Mutations in a nanobody modelled against a Straboviridae head vertex assembly chaperone

A phenylalanine on a strand, close to a helix rich in acidic residues, marks the site considered here. The target is the head vertex assembly chaperone of an unclassified Straboviridae phage, possibly a single domain of it, and the binder is a 120-residue nanobody. All structures and effects on binding are computed, and none is measured.

Target sequence: MTDKISKDQEIIKQAMSNVIQEMLIMLPDNTSHLVYILSLDMTSKGLKVEFNTLSEDRRDELAVHVEKCIMAQLEEITPKPKGIKKWLKLF

Starting nanobody: EVQLVESGGGLVQAGGSLRLSCAASGFTGSVESTTWYRQAPGKEREWVAAIYSDGSTTYADSVKGRFTISRDNSKNTVYLQMNSLKPEDTAVYYCNVMEMEDPHGFTLYWGQGTQVTVSS

Numbering is sequential along each chain and follows no antibody scheme. Mutations are always in the nanobody, and each candidate is made from, and compared with, the running best.

The first candidate carries Y52T in CDR2. The starting design cannot be placed reliably on the target, so Y52 has no assignable contacts. The candidate ranks better and becomes the running best. T52 grazes target V64, and the smaller side chain may let CDR2 approach that helix.

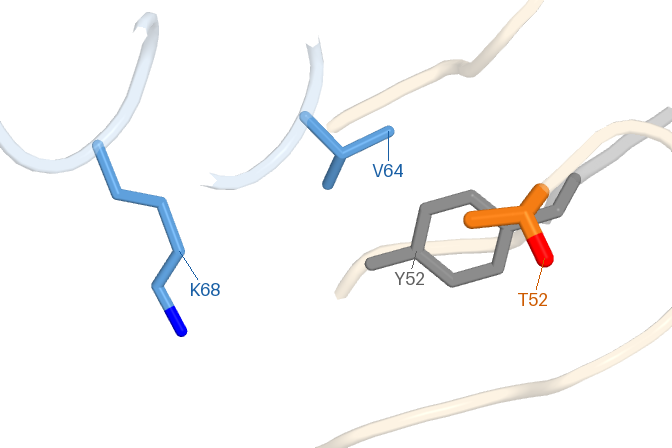
Y52T near target V64 and K68, with the old side chain gray, the new one orange and target residues blue. Each close-up shows one of several predicted models, with close polar atoms joined by dashes; only those that persist from model to model count as bonds in the text.

N96L, F106S and Y109A are combined in CDR3. N96 lightly touches target E67, and Y109 rests on target K45. F106 forms a backbone hydrogen bond with target V49 and packs against V49, F51, A63, V66 and E67. Predicted affinity decreases sharply, and no reliable pose remains. Removing two aromatic rings plausibly costs packing, although the three effects cannot be separated.

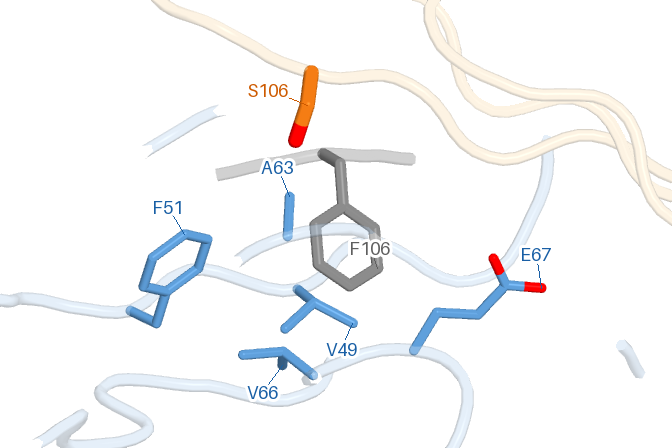
F106S laid onto the earlier pose, with target V49, F51, A63, V66 and E67.

M98Q and T107I alter a methionine lying against target A63 and E67 and a threonine lying against target G46 and K48. Predicted affinity is much higher, and both mutations are carried forward. Q98 still packs against A63 and adds hydrogen bonds to its backbone and to E67, while I107 extends its reach to target K45. A close approach of like charges, nanobody E44 and target E75, also disappears. An amide suits the acidic helix and isoleucine suits the aliphatic stems of lysines, so either mutation may contribute.

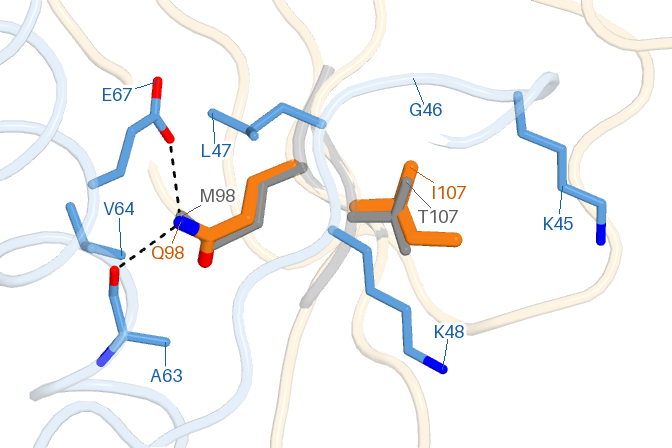
M98Q and T107I with target K45 to K48, A63, V64 and E67.

The next candidate combines E32D and T35N in CDR1 with F106G. E32 sits against the like-charged target D60, T35 brushes target E67, and F106 occupies its patch between strand and helix. The calculation strongly disfavors this set and finds no dependable pose. Glycine probably leaves the patch empty and loosens the loop, though the CDR1 mutations may also matter.

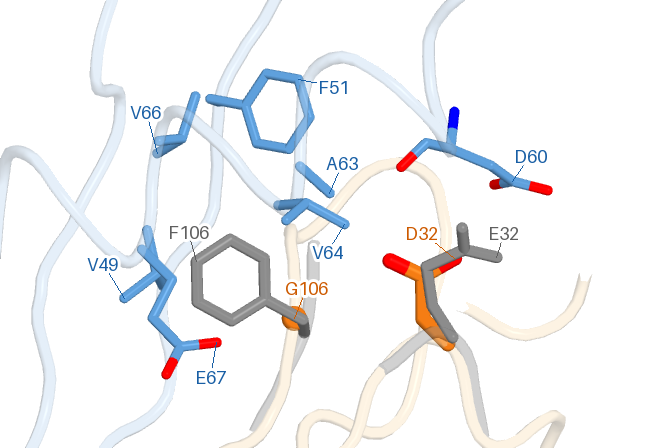
F106G and E32D laid onto the earlier pose, with target residues including V49, F51 and D60.

P103R replaces a CDR3 proline that has no steady target contact. The ranking is about the same, so the running best stands. R103 only skims target R59, apparently gaining little.

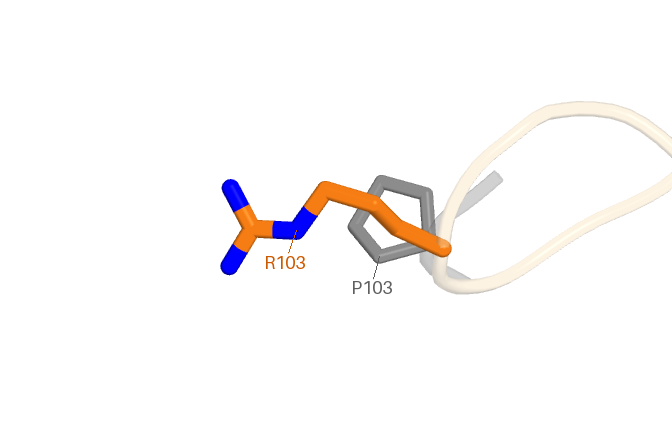
P103R, with no target residue close enough to be drawn.

H104W and F106L change the two residues whose backbones hydrogen-bond to target F51 and V49, respectively. By the model, this candidate is far less likely to bind, and its placement is uncertain. Both backbones could still form those bonds, which suggests that side-chain shape matters at one or both positions.

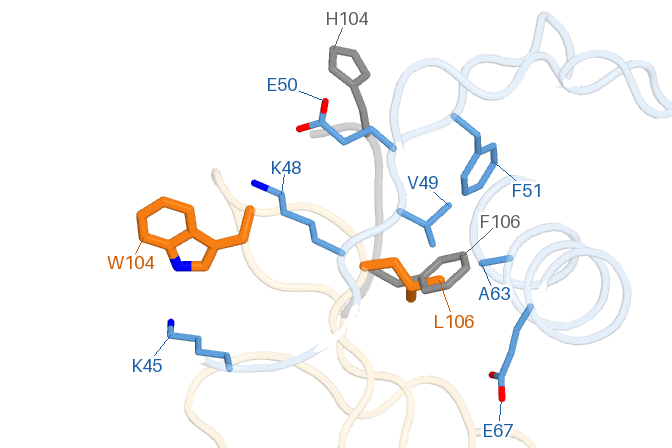
F106L and H104W laid onto the earlier pose, with target residues including V49, F51 and A63.

H104E and I107E place acids where H104 pairs with the backbone of target F51 and I107 lies across target K45, G46 and K48. The candidate ranks far worse and has no reliable pose. Although lysines might seem to invite glutamate, I107E may sacrifice packing on their stems, and H104E may bring negative charge too near target E50.

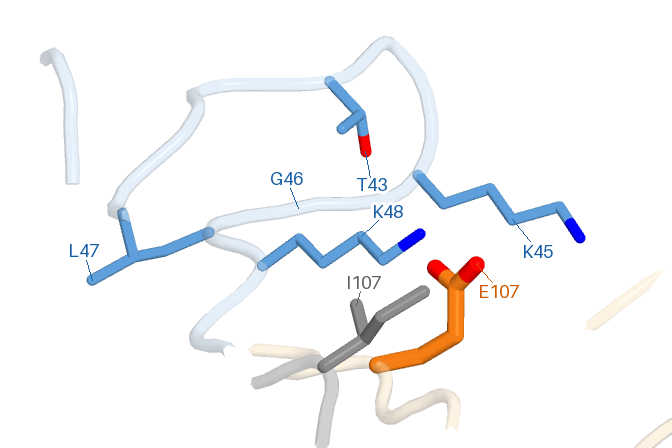
I107E laid onto the earlier pose, with target T43 and K45 to K48.

E101W changes a residue with no steady contact, and the accompanying F106M changes the ring beside target V49 and F51. Predicted affinity is much lower, with no settled pose. Flexible methionine may fill the patch poorly, but a disturbance of the loop by tryptophan is also possible.

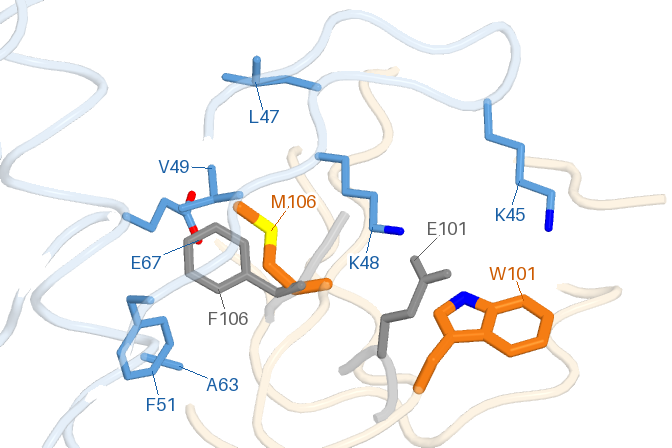
F106M and E101W laid onto the earlier pose, with target residues including K48, V49 and F51.

E32N is paired with F106W, neutralizing the acid against target D60 and enlarging the ring against target V49 and F51. Predicted affinity is essentially unchanged, and neither is retained. N32 hydrogen-bonds to the D60 backbone, and W106 keeps the contacts of phenylalanine. Nanobody D102 gains a salt bridge to target K48 but nears the like-charged E50, while nanobody M100 leaves target A63. Gains and losses may cancel.

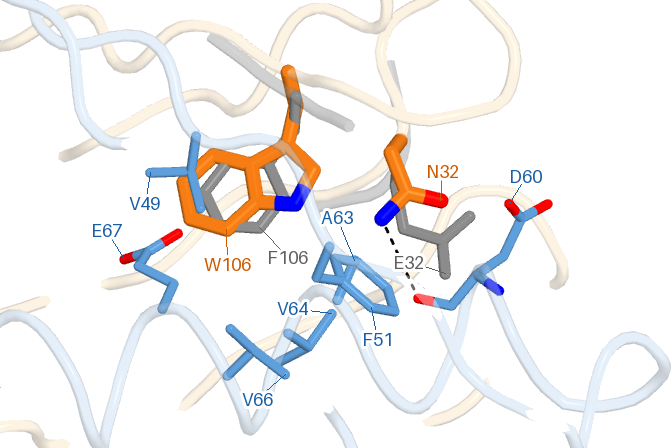
F106W and E32N with target residues including V49, F51, D60 and A63.

Another candidate joins F106W to S33T and N96R. S33 lightly touches target V64 and E67, N96 grazes E67, and F106 holds its usual patch. The candidate is strongly disfavored by the calculation and cannot be placed reliably. All three side chains grow near E67, so crowding may outweigh any attraction between arginine and glutamate.

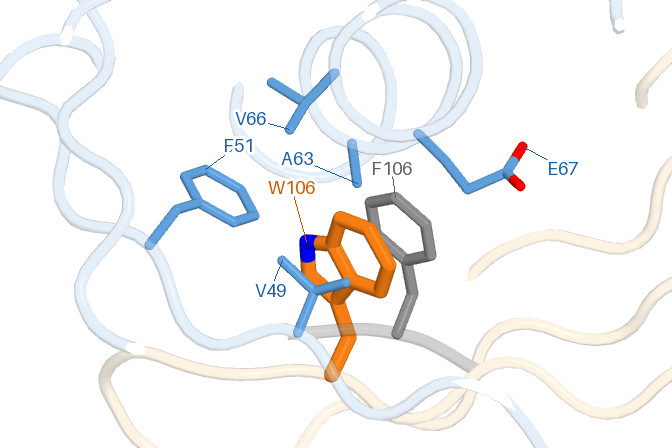
F106W with target V49, F51, A63, V66 and E67.

F106W is then made alone, replacing the ring that contacts target V49, F51, A63, V66 and E67. It ranks far worse, without a dependable pose. Tryptophan therefore seems a marginal fit, tolerated alongside E32N but not by itself. The contacts do not establish how E32N compensates.

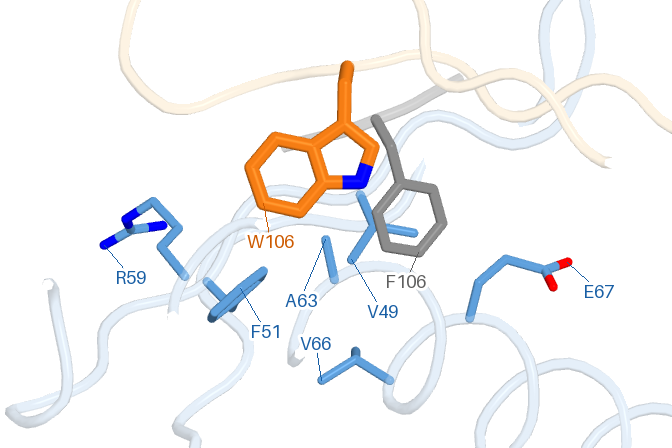
F106W with target V49, F51, R59, A63, V66 and E67.

T52F substitutes a ring for the threonine that grazes target V64. Predicted affinity decreases steeply, and the pose becomes uncertain. Both tyrosine and phenylalanine fare worse than threonine here, suggesting too little room for an aromatic ring.

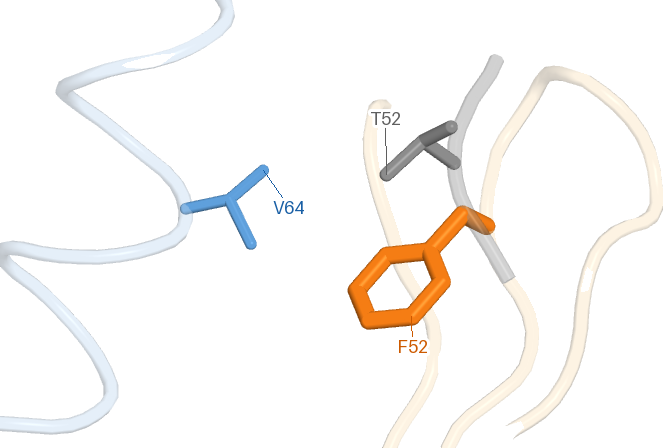
T52F beside target V64.

G105N adds a side chain to a glycine in slight contact with target V49 and E50. The calculation shows no clear preference, and glycine stays. N105 packs against target K48 and E50, and nanobody H104 gains a hydrogen bond to target N52. The position evidently has room, but these contacts bring no net predicted benefit.

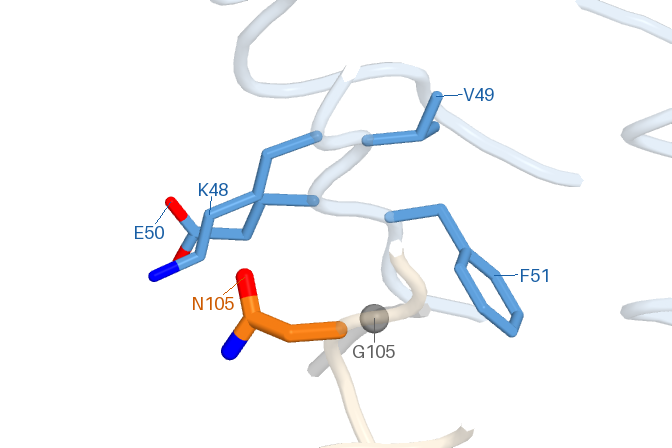
G105N with target K48, V49, E50 and F51.

S33N and G105S replace residues that only brush the target, S33 at V64 and E67 and G105 at V49 and E50. Predicted affinity increases, and the pair joins the running best. N33 hydrogen-bonds to the backbone of target D60 and packs against V64, while S105 rests on E50. Nanobody Y37, A50 and T52 gain packing on target E67, V64 and E61, respectively. Nanobody E32 moves off the like-charged D60, and M100 loses its packing on target A63. The nanobody seems to settle more favorably on the helix, though neither mutation can be credited alone.

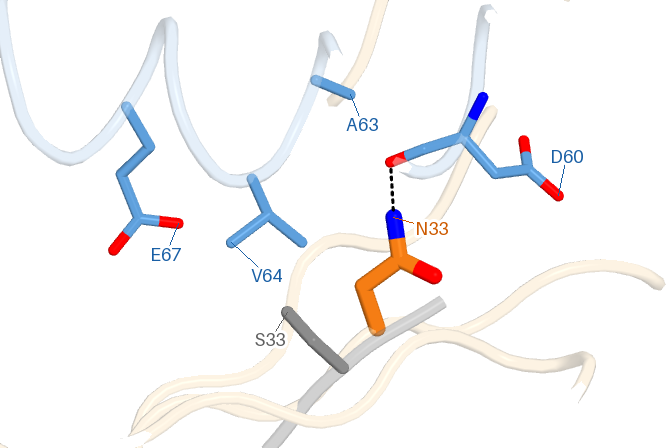
S33N with target D60, A63, V64 and E67.

V31P in CDR1, D54S in CDR2 and M100D in CDR3 are introduced together. V31 and D54 lack steady contacts, and M100 just reaches target D60 and A63. By the model the candidate is more likely to bind, and all three are kept. D100 forms a salt bridge with target R59 despite lying near D60, and nanobody E101 now packs against target K48. The salt bridge is a plausible cause, but P31 and S54, still without steady contacts, could act through loop shape or overall charge.

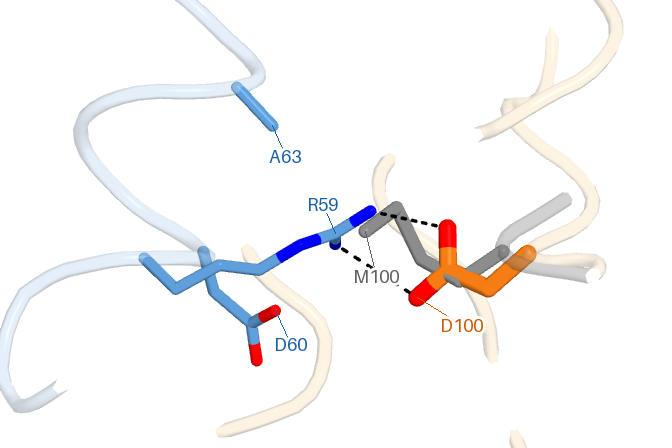
M100D with target R59, D60 and A63.

P103R is made in this new background, where the backbone of P103 hydrogen-bonds to target R59. The candidate ranks about level with the running best and is not adopted. R103 keeps that bond, packs against R59 and hydrogen-bonds to the backbone of target E56. Repulsion between the two arginines may offset these additions.

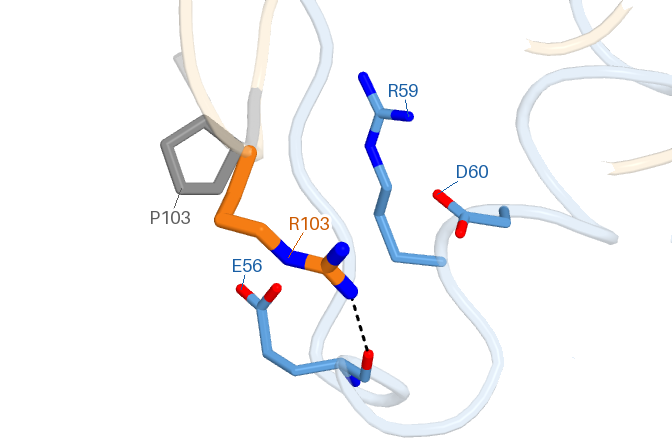
P103R with target E56, R59 and D60.

D102T removes a CDR3 charge in slight contact with target R59. Predicted affinity hardly moves, and aspartate is retained. T102 touches R59 just as lightly, while packing is lost between nanobody Q39 and target I84 and between nanobody H104 and target F51. The charge at this position seems to matter little.

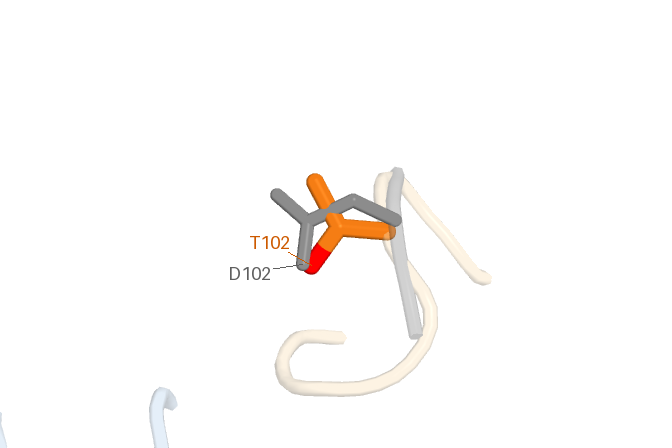
D102T, with no target residue close enough to be drawn.

The best design overall carries V31P, S33N, Y52T, D54S, M98Q, M100D, G105S and T107I. It ranks far better than the start, and its interface is predicted with confidence.

Final nanobody: EVQLVESGGGLVQAGGSLRLSCAASGFTGSPENTTWYRQAPGKEREWVAAITSSGSTTYADSVKGRFTISRDNSKNTVYLQMNSLKPEDTAVYYCNVQEDEDPHSFILYWGQGTQVTVSS

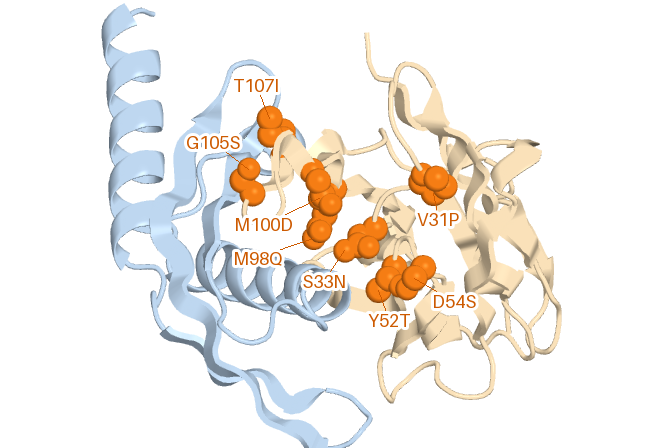
The final complex, with the target pale blue, the nanobody pale orange and the mutated side chains as orange spheres.

For this target, the predictions favor a CDR3 that runs along the strand, with the backbones of nanobody H104, F106 and L108 hydrogen-bonded to target F51, V49 and L47. Phenylalanine is the preferred side chain at 106, packed against target V49, F51 and A63. The best design also has histidine at 104, hydrogen-bonded to target N52 and E56, and isoleucine at 107, lying over target K45 and K48.

Along the helix, the predictions favor a small residue at nanobody position 52 and neutral amides at 33, 96 and 98, which hydrogen-bond to target E67 or to the D60 and A63 backbones. Nanobody D100 and E101 supply acids for target R59 and K48. Most of these preferences come from combined mutations. The framework adds contacts that were not probed, including nanobody Y37 on target E67 and M71, W47 on target K68, and R45 and Y94 on target L88.

The calculations argue most directly against an aromatic ring at nanobody position 52 and against tryptophan alone at 106. They also disfavor combinations that put a nonaromatic residue at 106, replace N96 or H104, or make 107 acidic. The substitutions tried singly at 102, 103 and 105 make little predicted difference.